# Design review: a minibinder against a Romboutsia AbrB/MazE/SpoVT family protein

The target is an AbrB/MazE/SpoVT family DNA-binding domain-containing protein from Romboutsia, or possibly one domain of it.

Target sequence: MKIDSIKISKALERTQINLEKMINDSSKVNECIKVIKKIWDDLETILFYIDVKNLEQDKFDAFTNVMSCFEDIVDNLENNYFNRYMKEFYDSINVFNSVFKQEYNSFVDERKAKIAFNKSGGTAKGTAITNRVTIPTSWIKELGINQENREVKLTLKDNKITVEKIK

Starting binder sequence: MSEAFREYVATKIRARARLYAEINRRQRGETLSDAEIEQRVAEVADYLTDAVDELYEENGGTDDIPHESVQRTLSKAGKRWLAENA

This is the structural model for those sequences.
């Protein structure tokens, strides 16, 4: 099973939000406990069904450690002793985000390409230049761009050209 | 113990035993053969089975046990096994 580290990171952030909420508003405690336990169940399912043999050591350690720290929180939600485990839990989340941000950034599909600078035909002076770069076919397919829906939005900002599907 | 409850428990023990065995192996920095890995998985599975058997006895020998109680029992036993075998 492939790890969706963004989904996990958002779930952990939502857990932090609910822990802070239940600390600051006693009327919300039961609602927050319910939300946190649901998140725990979802992440535990991911953890126990991943392909551990194919996960790198640092990523495996980060995920299992955040879940161990999360377990200490969950075990102490109803007795209200989770405060003593919050620092370890928050630290483990930072490590998870750091480690999986590196993998997440590594999952950014990258390719070096050269701009083709071609003269346009058909002009009186022949001074027009067209600029082209090949976009990998797999990227175009992933965006759902095809002959029927081939328009894109080009944006130049901060020395970056962005190509977006319209809509 | 009903067949449905037994099947549920067996499924959860299998997944957890593999994970806890792998955590233990990595914590020790070990390189194990497939046979050695499966032996350790079996050891963890037996440990977790004993924990669920205790839960079943505490429940009066009935399988009127919420799945949450089974999962929490397995989690606590797994954490204990990891600490004892670090």
């Amino acid at each position: 099973m492939k790890i969706d580290s963004i989904k996990i990171s958002k779930a952990l952030e939502r857990t932090q939000i609910n822990l802070e909420k239940m600390i600051n508003d006693s009327s919300k405690v039961n609602e927050c406990i319910k939300v946190i336990k649901k998140i725990w169940d979802d992440l535990e399912t991911i953890l126990f069904y991943i392909d551990v043999k194919n996960l790198e050591q640092d990523k495996f350690d980060a995920f299992t450690n955040v879940m161990s720290c999360f377990e200490d929180i969950v075990d102490n939600l109803e007795n209200n002793y989770f405060n003593r485990y919050m620092k370890e839990f928050y630290d483990s989340i930072n490590v998870f985000n750091s480690v999986f941000k590196q993998e997440y950034n590594s999952f950014v599909d990258e390719r070096k390409a050269k701009i083709a600078f071609n003269k346009s035909g058909g002009t009186a002076k022949g001074t027009a230049i067209t600029n082209r770069v090949t976009i990998p076919t797999s990227w175009i397919k992933e965006l759902g761009i095809n002959q029927e829906n081939r328009e894109v939005k080009l944006t130049l900002k901060d020395n970056k050209i962005t190509v977006e599907k319209i809509k | 113990m009903s067949e449905a409850f037994r099947e549920y428990v067996a499924t959860k023990i299998r997944a957890r035993a593999r994970l806890y065995a792998e955590i233990n192996r990595r914590q020790r920095g070990e390189t194990l053969s497939d046979a050695e890995i499966e032996q350790r998985v079996a050891e963890v599975a037996d440990y977790l089975t004993d924990a669920v058997d205790e839960l079943y006895e505490e429940n009066g020998g009935t399988d009127d046990i919420p799945h949450e109680s089974v999962q929490r029992t397995l989690s606590k036993a797994g954490k204990r096994w990891l600490a004892e075998n670090a």

Every structure described here, and every gain, loss or lack of change, is a computed prediction rather than a measurement.

## 1. K79V

K79, in the binder's third helix, forms a salt bridge with target D72. Replacing it with valine is predicted to be deleterious. The candidate cannot be placed reliably on the target, so its new contacts are unknown. A short, uncharged side chain cannot keep the salt bridge, and valine's branched shape is also unfavorable in a helix; either could contribute. The starting design remains the parent sequence.

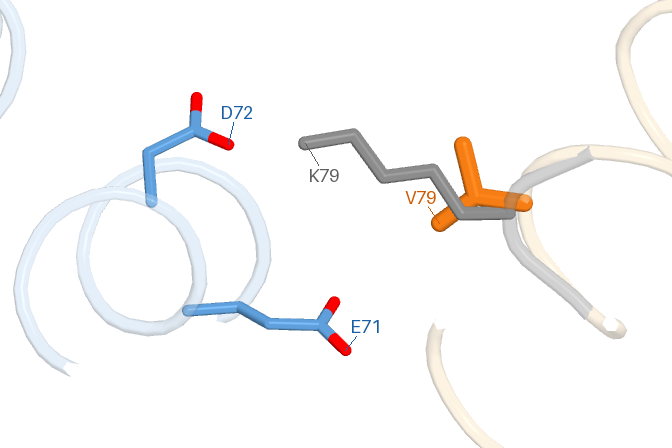
K79V beside target E71 and D72, with the old side chain in gray, the new one in orange and target residues in blue. In every panel, a dashed line is a polar contact in that particular model; the text goes by what most predictions agree on, which may be fewer bonds.

## 2. L19F+Y20I

Both replacements lie in the binder's first helix, where L19 rests against target L47, F48 and F60, and Y20 against target F48. The pair is predicted to be neutral and is not carried forward.

The binder shifts, bringing F19 against target L47, V52, F63 and T64 and leaving I20 without a lasting partner. Salt bridges appear from binder R16 to target E71 and from binder D34 to target K53, while binder A15 and R16 lose their packing against target Y49 and F48, respectively. These gains and losses may offset each other.

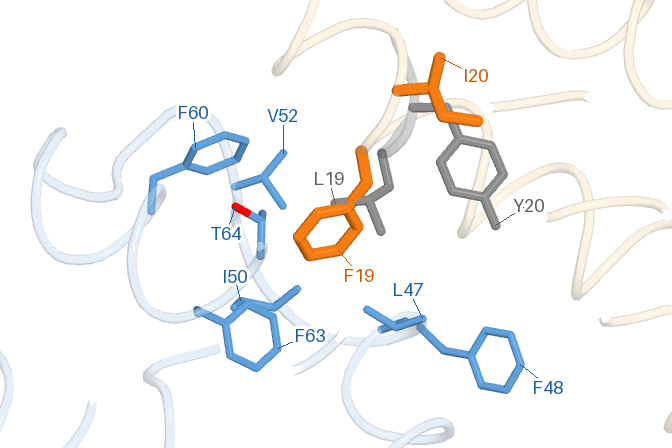
L19F+Y20I with target L47, F48, V52, F60, F63 and T64.

## 3. Q71S

Binder Q71, in the third helix, only grazes target E44. With serine in its place, predicted affinity rises sharply, and this candidate becomes the parent sequence.

S71 forms a hydrogen bond with target E44. Elsewhere, binder K12 and R16 gain salt bridges to target E44 and E71, respectively, and binder R26 bonds to the backbone of target K53, although binder L19, Y20 and R26 give up some packing. The smaller side chain may let the helices settle into a better polar network, so the benefit probably extends beyond the local hydrogen bond.

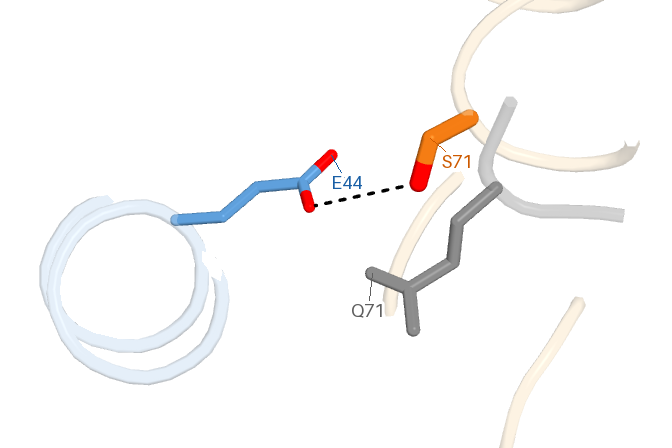
Q71S next to target E44.

## 4. L19Y

In the new parent sequence, binder L19 leans on target F60. The tyrosine candidate ranks about the same, and leucine stays. Y19 reaches target F48, V52, F63 and T64, while binder K79 gains a salt bridge to target E71 and binder D34 loses its bridge to target K53. This largely nonpolar patch seems to have room for a ring, but covering more of it brings no clear advantage.

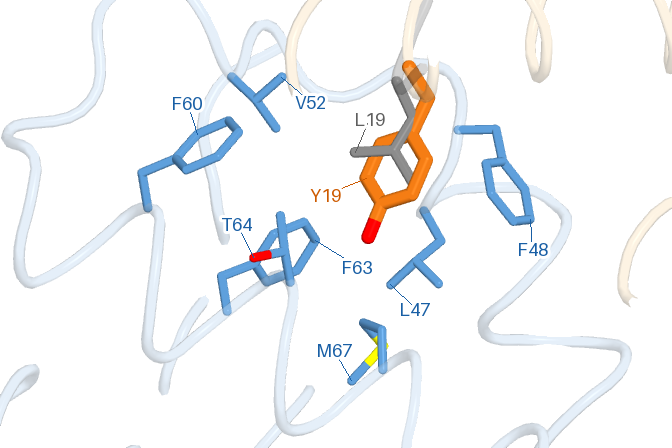
L19Y among target F48, V52, F60, F63 and T64.

## 5. L19S+K79H

This candidate changes binder L19, which contacts target F60, and binder K79, which here only brushes target S68 and D72. The predicted effect is strongly negative, and the parent sequence is kept.

No dependable binding arrangement emerges. Serine removes nonpolar surface, while histidine is shorter than lysine and mostly uncharged at neutral pH. Either change could be harmful, and their effects cannot be separated here.

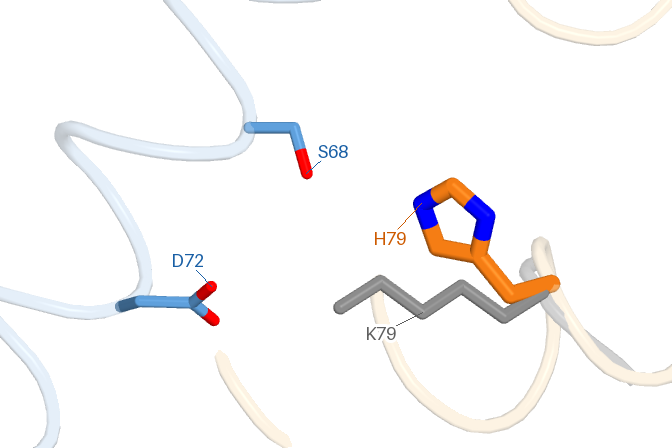
K79H near target S68 and D72, with the candidate overlaid on the parent's pose.

## 6. L19F

Phenylalanine replaces binder L19, the neighbor of target F60, this time with no accompanying replacement. The candidate ranks lower and is set aside. F19 lies against target F63 and T64 instead of F60. Bulk alone is an unlikely cause, since tyrosine is tolerated in the same parent sequence and also leaves F60. The contacts do not clearly explain the difference.

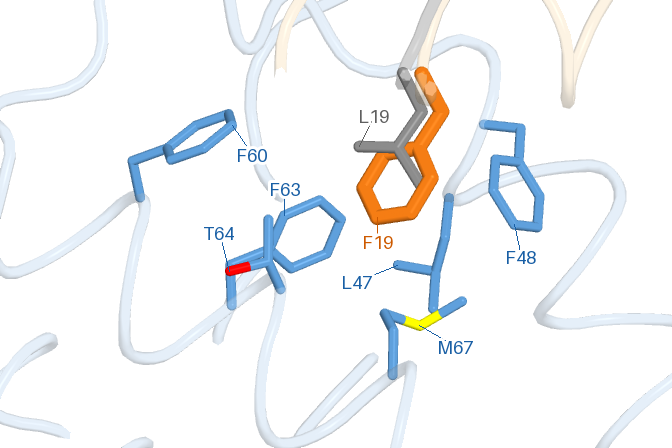
L19F with target L47, F48, F60, F63, T64 and M67.

## 7. K12S

K12, in the binder's first helix, lies along target E44 and forms a salt bridge with it. Shortening it to serine is predicted to be beneficial, and K12S joins Q71S in the parent sequence.

S12 sits against target F48, and binder Y8 now contacts target E44 and F48, with a hydrogen bond to E44. Removing the long lysine plausibly makes room for this tyrosine. The exchange appears to outweigh the lost polar contacts, which also include salt bridges from binder R16 to target E44 and from binder E68 to target K37.

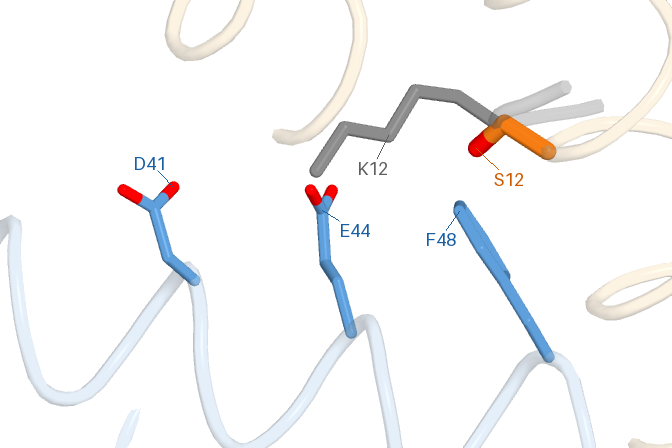
K12S with target D41, E44 and F48.

## 8. A15G+S75T

Binder A15 nestles against target L47 and F48, while binder S75, in the third helix, hydrogen bonds to target E71. Predicted affinity falls when both are replaced, so neither change is kept.

T75 preserves the hydrogen bond, but G15 makes only slight contact with target L47, and binder Y8 and S12 lose their packing against target F48. Glycine removes a methyl group and tends to loosen helices, making it the likelier cause, although no candidate isolates it.

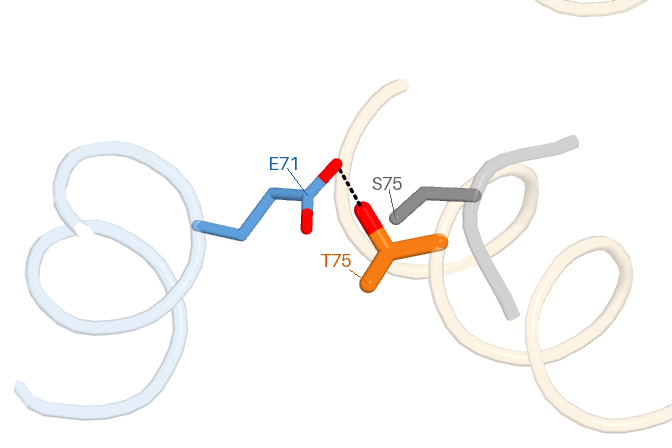
S75T beside target E71.

## 9. L19Y

With K12S in place, binder L19 touches target L47, F63 and F60. Tyrosine is predicted to be neutral in this background, and the parent sequence is unchanged. Y19 contacts target L47, F63, T64 and M67. Binder R16 regains its salt bridge to target E44, while binder E68 loses contact with target W40. As in candidate 4, tyrosine seems to offer a different but equivalent fit.

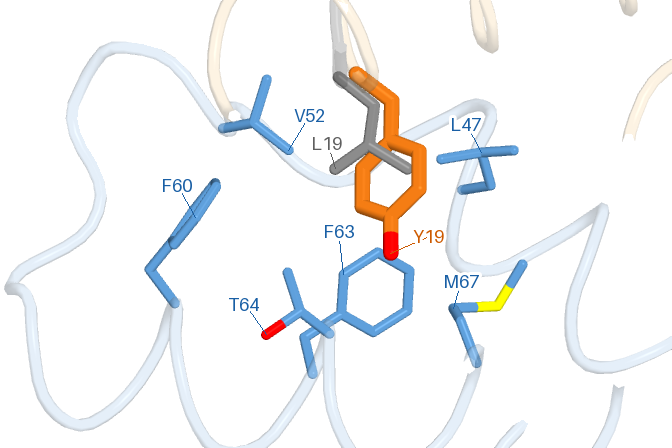
L19Y among target L47, F60, F63, T64 and M67.

## 10. R18Q

R18, in the binder's first helix, makes only glancing contact with target V52. Glutamine leaves the ranking essentially unchanged and is not adopted. Q18 is just as marginal a neighbor of V52, suggesting that neither the charge nor the length of arginine matters much at this edge of the interface.

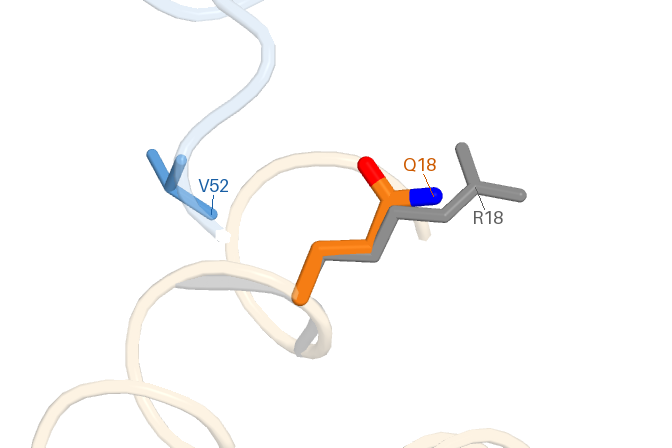
R18Q near target V52.

## 11. N24Q

Binder N24, also in the first helix, has no persistent contact with the target. Lengthening it to glutamine has no appreciable predicted effect, and asparagine stays. Q24 finds no partner either, as might be expected for a conservative replacement away from the binding surface.

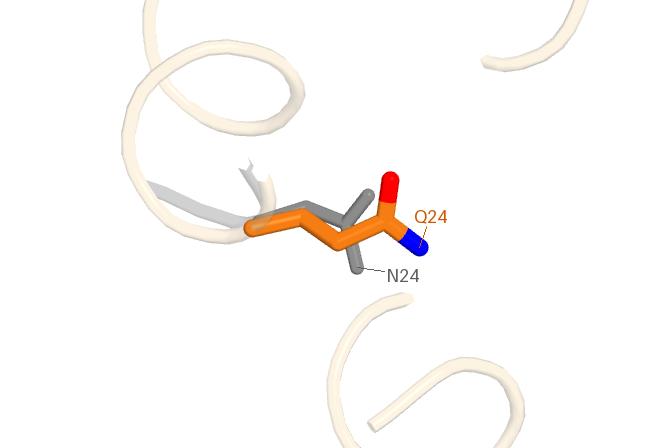
N24Q, with no target residue close enough to be drawn.

## 12. Y8F+E22P

Binder Y8 hydrogen bonds to target E44 and lies against E44 and F48; farther along the first helix, E22 contacts target V52, K53 and F60. The candidate ranks far worse and is dropped.

Its position on the target is too uncertain to assign contacts. Phenylalanine lacks the hydroxyl for the hydrogen bond, and proline is likely to distort the helix that carries much of the interface. Proline is the stronger suspect on general grounds, but the pair does not establish that.

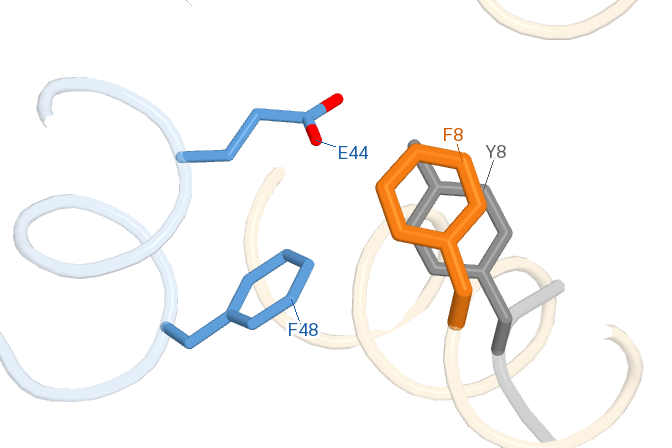
Y8F with target E44 and F48, the candidate being superimposed on the parent's pose.

## 13. K79R

Binder K79 now forms a salt bridge with target E71. Exchanging it for arginine is predicted to be neutral, so lysine is retained. R79 bridges to both E71 and D72 of the target, and binder R16 recovers its bridge to target E44. Taken with candidate 1, this suggests that a long, positive side chain suits this acidic patch, while extra salt bridges add little.

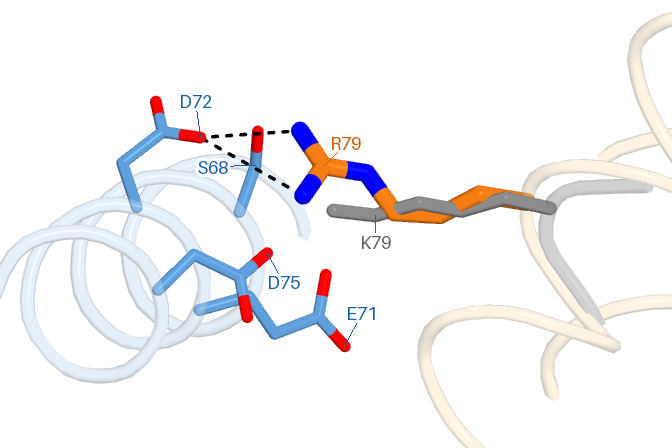
K79R with target S68, E71, D72 and D75.

## 14. L19K+R72Q

Binder L19 sits among target L47, F60 and F63, and binder R72 rests on target W40 while pairing with target D75. Together the replacements are predicted to be strongly deleterious, and neither is carried forward.

The modelled complex is unreliable. Lysine would bring a charge into a nonpolar patch, and glutamine would remove the charge that complements D75. Both are plausible costs, and their shares are unknown.

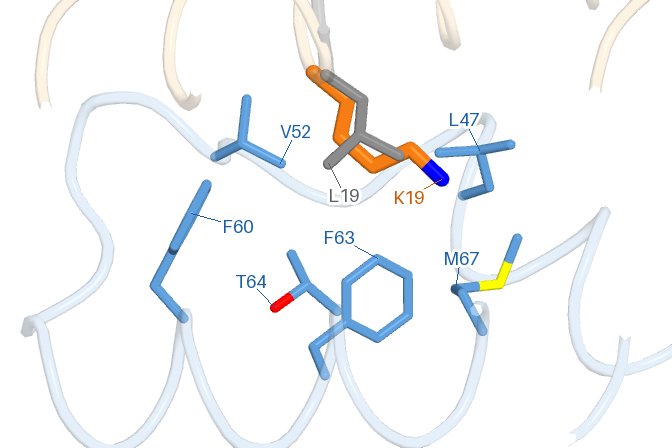
L19K amid target L47, F60, F63 and M67, with the candidate laid over the parent's pose.

## 15. E22R

Binder E22 lies against target V52, K53 and F60. Reversing its charge with arginine has a negative predicted effect, and the parent sequence stands.

The binder adopts a different pose, in which R22 forms salt bridges with target E44 and E71. Arginine may be disfavored beside the positive K53 and drawn toward the target's acidic residues instead. The new salt bridges apparently do not compensate for leaving the earlier arrangement.

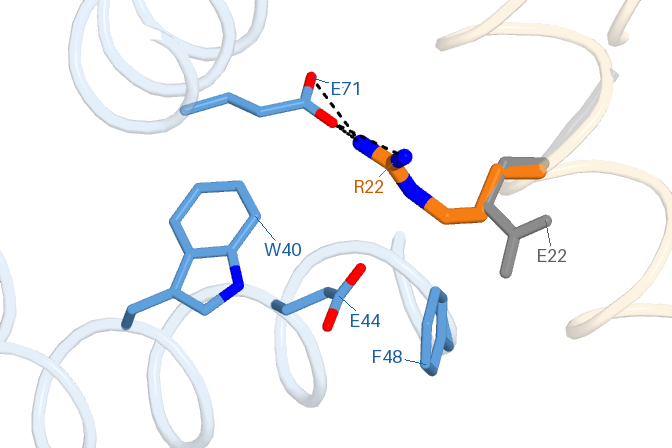
E22R with target W40, E44, F48 and E71, the parent binder being overlaid on the new pose.

## 16. L19Y+S71R

Binder L19 contacts target L47, F60 and F63, while binder S71 touches target W40 and hydrogen bonds to target E44. This candidate ranks higher, and both replacements are kept.

Y19 contacts target L47, F63, T64 and M67, as in candidate 9. R71 extends along target W40, D41 and E44 and forms salt bridges with both acids. Because L19Y alone is neutral in the same parent sequence, S71R probably supplies the gain, although it may depend on the tyrosine. Since serine and arginine each improve on their predecessor, engaging E44 and its neighbors seems more important here than being small.

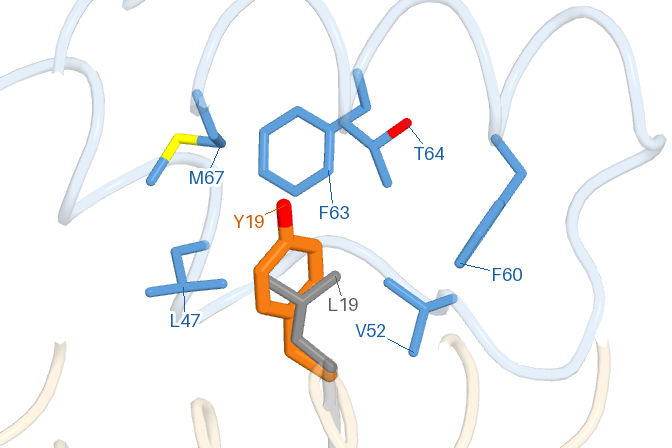
L19Y with target L47, V52, F60, F63, T64 and M67.

## The resulting design

The best design overall is candidate 16, which carries K12S+L19Y+Q71R relative to the starting sequence. It ranks far better than that sequence, and its interface is predicted with confidence.

Final binder sequence: MSEAFREYVATSIRARARYYAEINRRQRGETLSDAEIEQRVAEVADYLTDAVDELYEENGGTDDIPHESVRRTLSKAGKRWLAENA

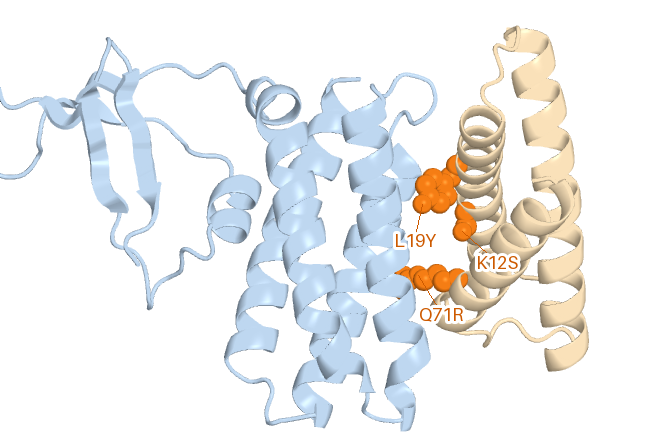
The whole final complex, with the target in pale blue, the binder in pale orange and the side chains that differ from the start as orange spheres.

## What this target wants from a binder

The predictions favor a first helix that covers the target's nonpolar surface around L47, F48, F60 and F63. Small residues at binder positions 12 and 15, serine and alanine, fit against target F48, with binder Y8 alongside bonding to target E44. Position 19 accepts leucine or tyrosine about equally. Binder E22, I23 and R26 gather around target F60, and R26 also bonds to the backbone of target V52 and L55, though I23 and R26 are untested by replacement.

On the third helix, the predictions favor polar and positive side chains facing the target's acids. Position 71 is the clearest opportunity, with arginine reaching target D41 and E44 in the best design. Binder S75 and K79 engage target E71, and arginine serves equally well at 79. Binder E68 and R72 help cover target W40. Glutamine at binder position 18 or 24 makes little difference.

The predictions argue against valine at binder position 79, arginine at 22 and phenylalanine alone at 19. Glycine at 15, proline at 22 and serine or lysine at 19 also look risky, but that evidence comes only from paired replacements. Additional salt bridges do not reliably raise predicted affinity, so each is best judged together with the packing and pose that accompany it.